# Designing a minibinder against a RusA family endodeoxyribonuclease

A binder at this site must cover exposed leucine and valine side chains on a helix while accommodating the lysines, glutamates and amides around them. The target is a RusA family crossover junction endodeoxyribonuclease from Erysipelotrichaceae, and the binder is a 77-residue helical protein. All structures and binding outcomes described here come from computational prediction, not from measurement.

Target sequence: MITHHLKFTVKGEPVGKGRPRFVRATGRTYTPEKTVSYENLIAVTFEQNFPDFVPWDCPVEVYMTAYFSIPKSFSKKKHQMAVDELICPTKKPDTDNLAKCKDALNGIAWRDDALVVSEHVRKLYSETPRLEIEIYKWEAGE

Starting binder sequence: MSKEEKLKAIQAFIDIAKQNPSNEKIEELVRFLDEAFKDTENKLIKKIIENLKRFAGVDLTIVIGFFHLLKEELERE

Here is the predicted structure of the unmutated complex.
């Protein structure tokens, strides 16, 4: 059952993982620089919070909450509703692209992505844009 | 530069970056930090500077994230 909990915050507007692009001229795929840079930000933030961490080699659950900046075009009322989490972002990036950002932690928080047995992702507004990540370790029952 | 001078510079750079400056301006700020931390023995600061140098022109929001991370790491020293 769940016995350990890691929590850390990546500051800044959340970025959804861009899809790898196939370059027909070379026959290769590549990951856009924005995606690589955001994955590096996630990885270095984890390393700062958990120095010398040995990747978990057990099932894990991952919870990601993406807090987006509140559009300046919102009325005073709509702005307050966003602060109160009564309305949520419905524009890109999509939750599936946000969930893929956990790939930054492959080999860092867990040994292999197959170990992630459950993931939860949601989008919210905040006056402090950020990505909050929580990781729960599953230990074998007796 | 003293720790306090570095912290003030990083905060000023965060404030500048939030005003959506040119890529050339961001690269200038990153070069300043590269020089200011050139003798650091902190492996994490080295990684942060390396990422800033590589990605300065890619995405401003991510650059601001690395500025915050640099500030926090320096505060912990």
């Amino acid at each position: 059952m769940i016995t350990h909990h890691l929590k850390f915050t990546v500051k800044g507007e959340p970025v959804g993982k861009g899809r790898p692009r196939f370059v027909r001229a070379t026959g290769r795929t590549y990951t856009p620089e924005k995606t690589v840079s955001y994955e590096n930000l996630i990885a270095v933030t984890f390393e700062q919070n958990f120095p010398d961490f040995v990747p978990w080699d057990c099932p894990v659950e991952v919870y990601m909450t993406a807090y987006f900046s509140i559009p300046k075009s919102f009325s005073k009322k709509k702005h307050q509703m966003a602060v109160d989490e009564l309305i949520c972002p419905t524009k890109k990036p999509d939750t599936d692209n946000l969930a893929k950002c956990k790939d930054a932690l492959n080999g860092i928080a867990w040994r292999d992505d197959a170990l992630v047995v459950s993931e939860h992702v949601r989008k919210l507004y905040s006056e402090t844009p950020r990505l909050e990540i929580e990781i729960y370790k599953w230990e074998a029952g007796e | 530069m003293s720790k306090e001078e570095k912290l003030k510079a990083i905060q000023a750079f965060i404030d500048i970056a939030k005003q959506n400056p040119s890529n050339e301006k961001i690269e200038e700020l990153v070069r300043f930090l590269d020089e200011a931390f050139k003798d650091t023995e902190n492996k994490l600061i080295k990684k942060i500077i390396e990422n800033l140098k590589r990605f300065a022109g890619v995405d401003l929001t991510i650059v601001i994230g690395f500025f915050h991370l640099l500030k926090e790491e320096l505060e912990r020293e």

The binder meets the target through helix 3, helix 4 and the loop between them. Mutations always refer to the binder, and each design is made from and compared with the current lead, initially the starting sequence.

## The nonpolar face of helices 3 and 4

L69F is computed to be strongly unfavorable. In helix 4, Leu69 rests against target Leu41, Val44 and Thr45 and makes a backbone hydrogen bond with target Gln48. The mutant has no reliably predicted binding mode, suggesting that a rigid ring fits this surface poorly.

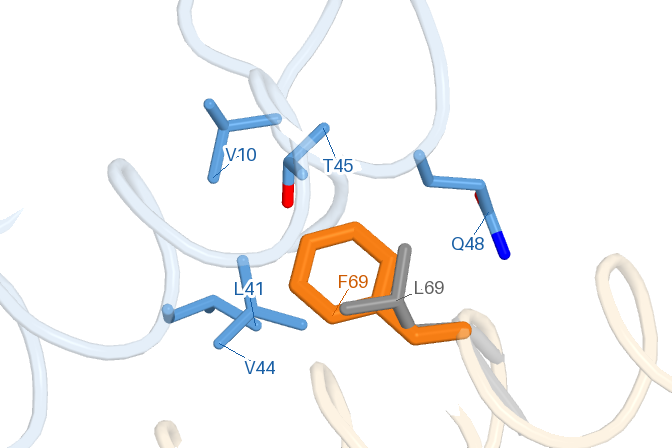
L69F overlaid on the earlier pose near target Leu41, Val44, Thr45 and Gln48, with the old side chain gray, the new one orange and target residues blue. Dashes in these pictures mark polar contacts in a single prediction; only those that persist from model to model count as bonds in the text.

The helix 4 pair G65L and F66I scores far below the current lead. Gly65 only grazes target Lys11 and Leu41, while Phe66 covers target Asn40 and Leu41. The mutant cannot be placed with confidence, and either added bulk at 65 or loss of the ring at 66 could be responsible.

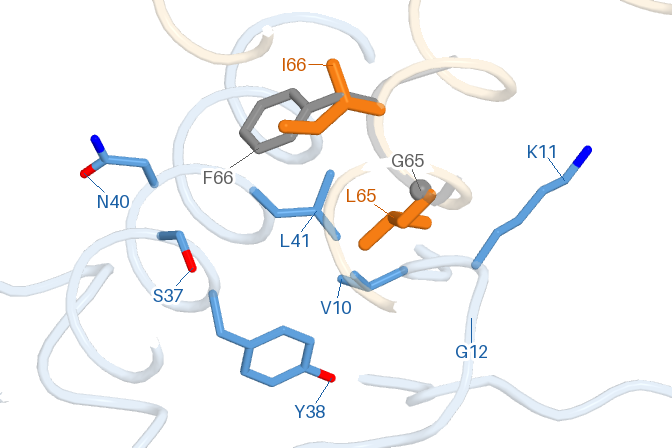
G65L and F66I overlaid on the earlier pose near target Lys11, Asn40 and Leu41.

For L44H, the computed effect is also highly unfavorable. Leu44 of helix 3 lies against target Val44, Glu47 and Gln48, and with histidine the pose becomes uncertain. A polar ring is probably a poor substitute for an aliphatic side chain here.

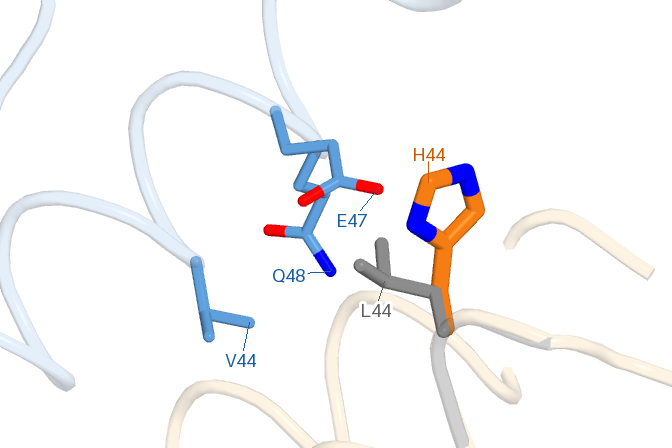
L44H overlaid on the earlier pose near target Val44, Glu47 and Gln48.

Combining I48T and F55W in helix 3 gives a design that scores far below the lead. Ile48 originally brushes target Val44, and Phe55 sits on target Val36 and Ser37. No dependable pose emerges, so the effects of a more polar residue and a larger ring cannot be separated.

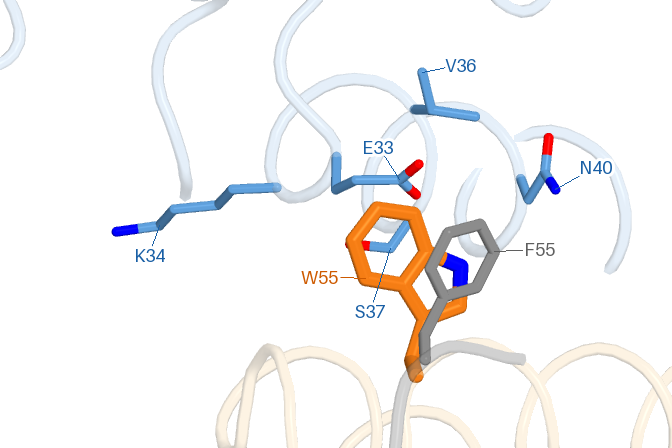
F55W overlaid on the earlier pose near target Val36, Ser37 and Asn40.

## The connecting loop and adjoining helix 4

V58D with F66M is computed to be very unfavorable. Val58 in the loop leans on target Glu33 and Lys34, whereas aspartate makes only glancing contact with these and Ser37, possibly because Glu33 repels it. Met66 keeps the contacts with target Asn40 and Leu41. New packing of binder Ile48 on target Val44 and binder Ile62 on target Leu41 does not compensate.

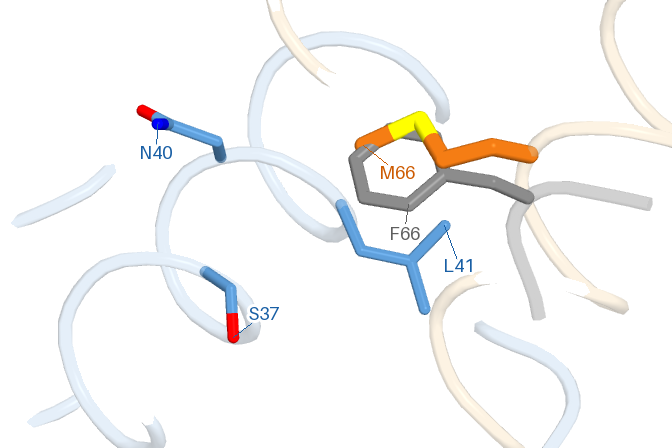
F66M, from the double mutant, with target Ser37, Asn40 and Leu41.

The I62M design scores far below the lead. Ile62 of helix 4 nestles among target Val15, Lys34, Ser37 and Tyr38, and the methionine version yields no trustworthy pose. Both residues are hydrophobic, so isoleucine's compact, branched shape may be what matters.

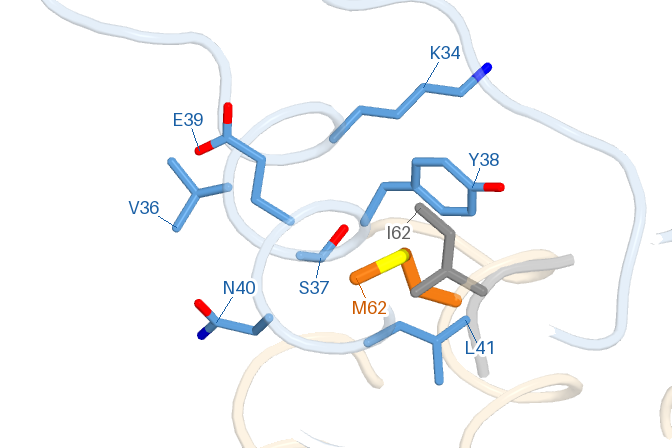
I62M overlaid on the earlier pose near target Lys34, Ser37 and Tyr38.

On its own, F66M is computed to be strongly unfavorable, so the earlier pair's result need not depend on V58D. Methionine retains target Leu41 but trades Asn40 for Val44. Binder Asp59 exchanges its salt bridge with target Lys34 for a hydrogen bond to Ser37, and binder Thr61 leaves target Glu13. Although binder Ile62 and Arg76 gain packing, the flat ring at 66 appears to seat the interface better.

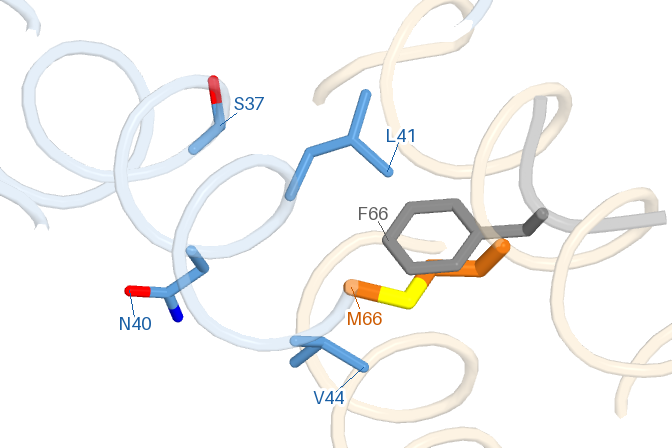
F66M with target Asn40, Leu41 and Val44.

D59K scores far below the current lead. Asp59 in the loop both packs against target Lys34 and pairs with its charge. Lysine would bring two positive groups together, a plausible reason why no pose is predicted with confidence.

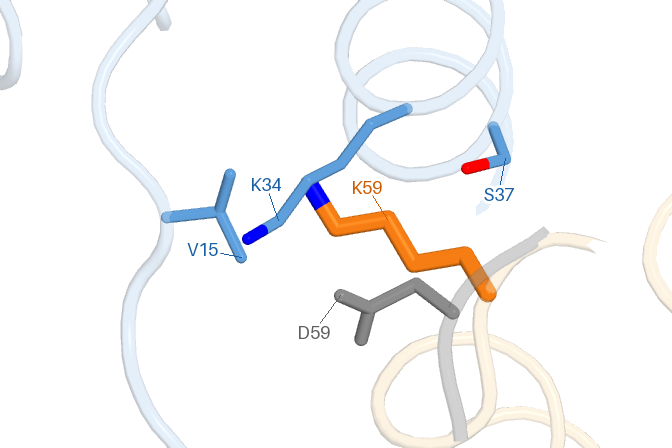
D59K overlaid on the earlier pose near target Val15, Lys34 and Ser37.

With I62W, the computed outcome is unfavorable. Tryptophan keeps isoleucine's contacts with target Val15, Lys34, Ser37 and Tyr38 and adds a hydrogen bond to the Lys34 backbone. The contacts alone therefore do not explain the decline.

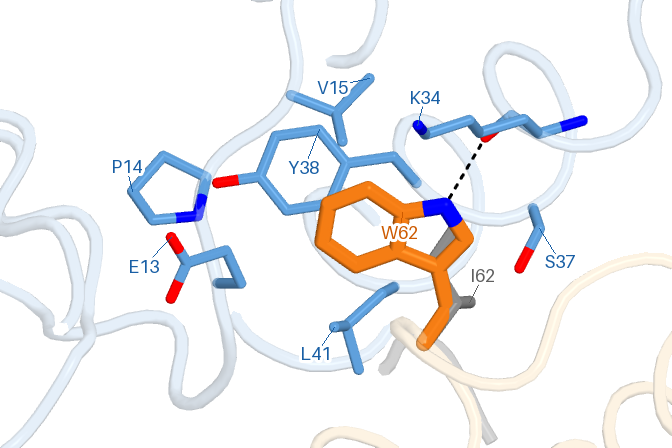
I62W with target Val15, Lys34, Ser37 and Tyr38.

## Helix 3 along the target helix

Together, L44F and N51P score below the lead. Phe44 still reaches target Glu47 and Gln48 but loses Val44, while binder Arg76 gains packing on Gln48. Proline removes the hydrogen bond from Asn51 to target Asn40, makes no lasting contact itself and may strain the helix.

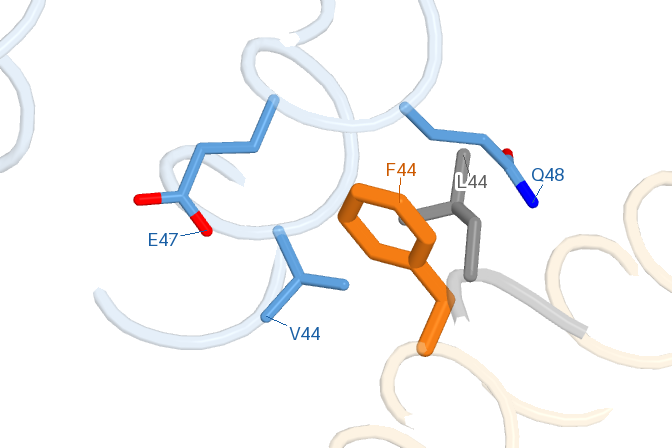
L44F, from the double mutant, with target Val44, Glu47 and Gln48.

L44F alone is likewise computed to be unfavorable. The ring again loses target Val44, and binder Arg76 again settles against target Gln48. Taken with the histidine result, this suggests that leucine fits against the valine better than a ring does.

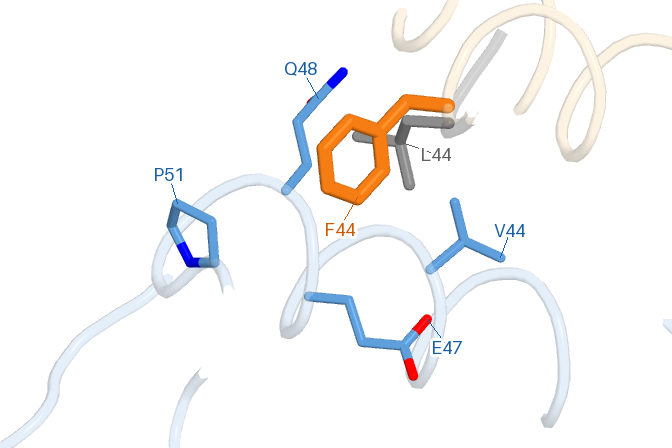
L44F with target Val44, Glu47, Gln48 and Pro51.

## Helix 2 and the far end of helix 4

L29H scores above the starting sequence and becomes the current lead. Neither leucine nor histidine at this helix 2 position makes persistent contact with the target. Binder Ile48 now packs on target Val44 and binder Ile62 on target Leu41, but the V58D and F66M design gained the same contacts. The effect is presumably indirect, and its cause is unclear.

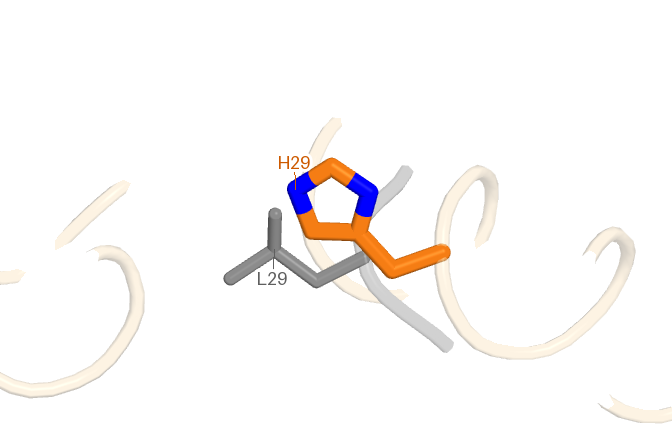
L29H, with no target residue close enough to be drawn.

The computed effect of E73F is unfavorable. Glu73 in helix 4 hydrogen-bonds to target Gln48, which phenylalanine merely skims. The ring cannot replace that polar interaction and seems to gain little packing in return.

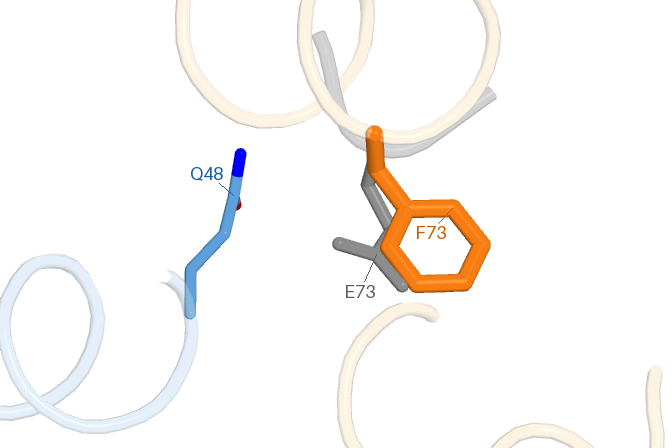
E73F with target Gln48.

H68S is computed to be favorable and joins L29H in the lead. His68 of helix 4 lies against target Lys11, whereas serine hardly reaches it. A smaller residue may leave the lysine more room, although no new contact accounts for the gain.

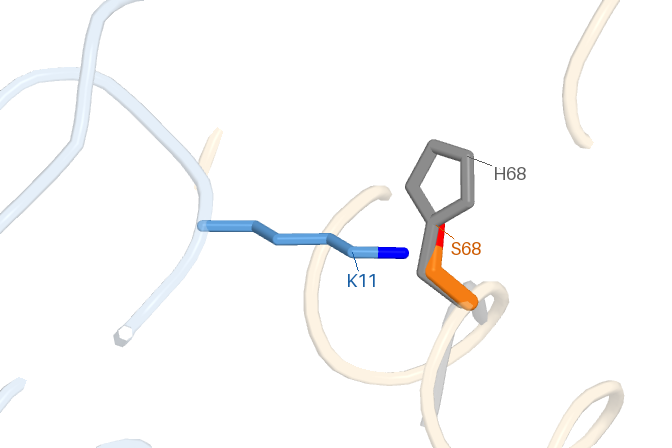
H68S with target Lys11.

## The flanks at target Lys11 and Lys34

D59E paired with E72H scores far below the current lead. Both salt bridges disappear: Glu59 no longer holds target Lys34, and His72 in helix 4 gives up target Lys11 for a faint contact with Gln48. The binder shifts, and its Asn51 stops packing on target Asn40. Keeping a negative charge at 59 does not preserve the pairing here, but neither mutation is tested alone.

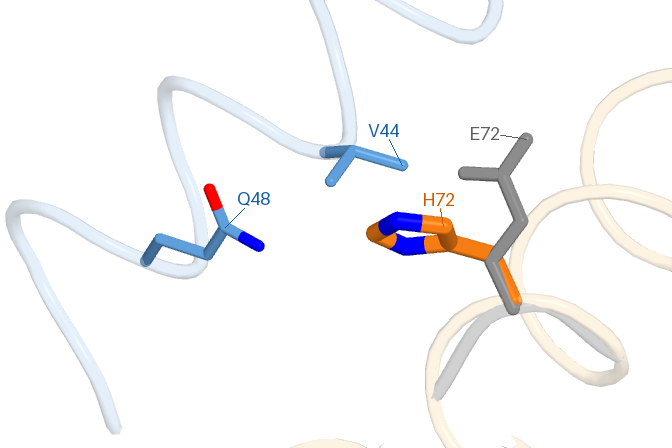
E72H with target Val44 and Gln48, the old binder overlaid on the new pose.

T61S with G65A scores above the lead, and both helix 4 mutations are carried forward. Thr61 has by now no stable target contact, whereas Ser61 hydrogen-bonds to the backbone of target Glu13. Gly65 only brushes target Leu41, while alanine packs against both Leu41 and Lys11. Its methyl group may fill a gap too small for the leucine tried earlier, and alanine generally stabilizes helices. Either mutation could supply the gain.

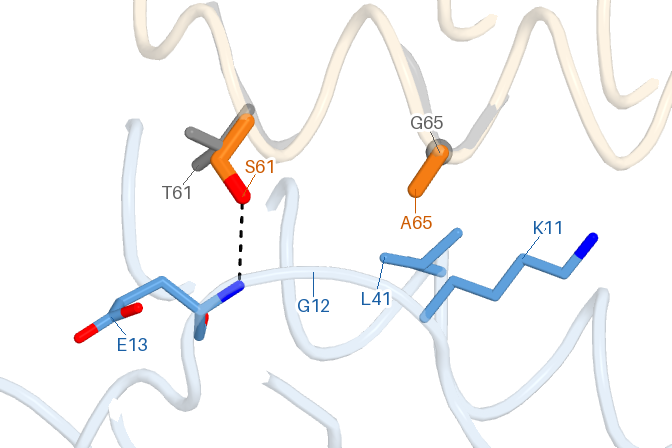
T61S and G65A with target Lys11, Gly12, Glu13 and Leu41.

## The central patch and its borders

I62Y is computed to be strongly unfavorable. In the current lead, Ile62 contacts target Ser37 and Tyr38. Tyrosine keeps Tyr38, reaches Val15 and Lys34, and hydrogen-bonds to the Glu13 backbone, while binder Arg54 gains a salt bridge with target Glu33. However, binder Phe66 loses target Val44 and binder Leu69 loses target Thr45, suggesting that the ring disturbs packing farther along helix 4.

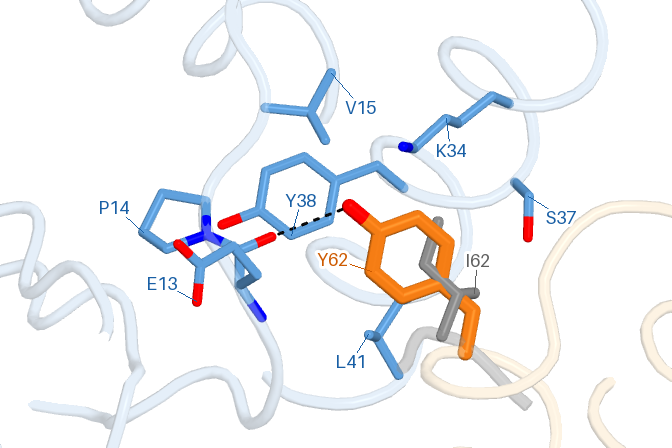
I62Y with target Glu13, Val15, Lys34, Ser37 and Tyr38.

The I48S design scores below the lead. Ile48 now packs on target Val44, which serine scarcely touches. Binder Leu44 also loses this valine, and binder Lys47 moves against it instead. A small polar residue probably leaves this nonpolar spot poorly covered.

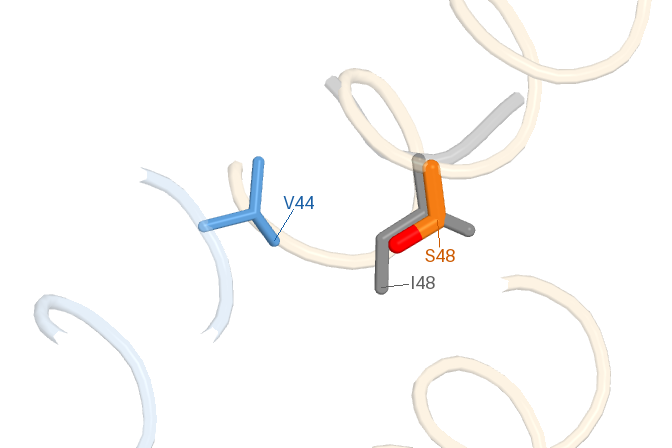
I48S with target Val44.

For D59T with S68D, the computed outcome is highly unfavorable. Threonine loses the salt bridge and packing that Asp59 makes with target Lys34. Asp68 lies closer against target Lys11 than serine does but forms no salt bridge. The pose moves, separating binder Phe55 from target Ser37 and binder Val58 from target Glu33. This resembles the other designs that replace Asp59, although S68D may contribute.

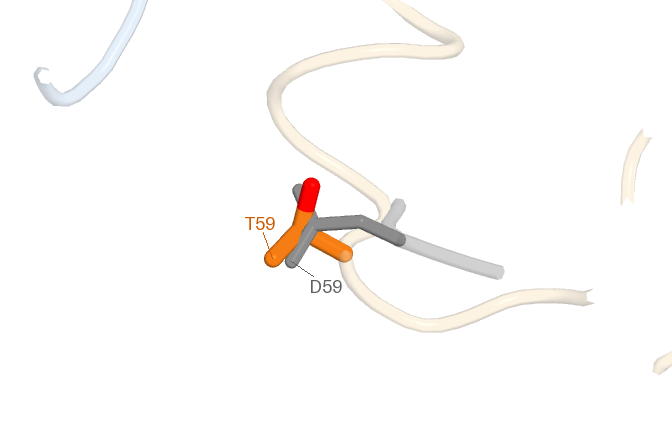
D59T, the old binder overlaid on the new pose, with no target residue close enough to be drawn.

## The assembled interface

The best design carries L29H, T61S, G65A and H68S. It scores far above the starting sequence, and its interface is predicted with confidence.

Final binder sequence: MSKEEKLKAIQAFIDIAKQNPSNEKIEEHVRFLDEAFKDTENKLIKKIIENLKRFAGVDLSIVIAFFSLLKEELERE

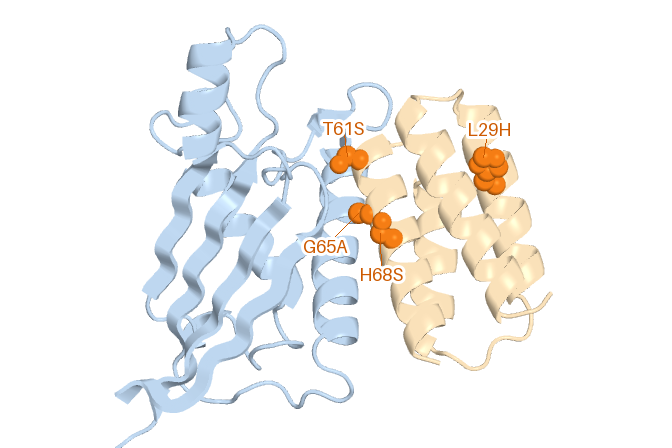
The final complex, with the target pale blue, the binder pale orange and side chains that differ from the start as orange spheres.

The predictions favor a closely fitted hydrophobic center over target Leu41 and Val44, formed by binder Leu44, Ile48, Phe66 and Leu69, with Ile62 against target Ser37 and Tyr38. Positions 44, 48, 62 and 69 prefer branched aliphatic side chains, while 66 prefers its aromatic ring. Binder Phe55 and Val58 extend the cover toward target Glu33, though neither is varied alone. Near target Lys11 and Glu13, small residues are favored: serine at 68, and serine at 61 together with alanine at 65.

Around this center, the favored design pairs binder Asp59, Glu72 and Lys47 with target Lys34, Lys11 and Glu47, respectively. Binder Asn51 hydrogen-bonds to target Asn40, and binder Glu73 and Arg76 to target Gln48. The predictions argue against rings at 44, 62, 69 and 73, methionine at 62 or 66, serine at 48, and replacement of Asp59, especially by a positive residue.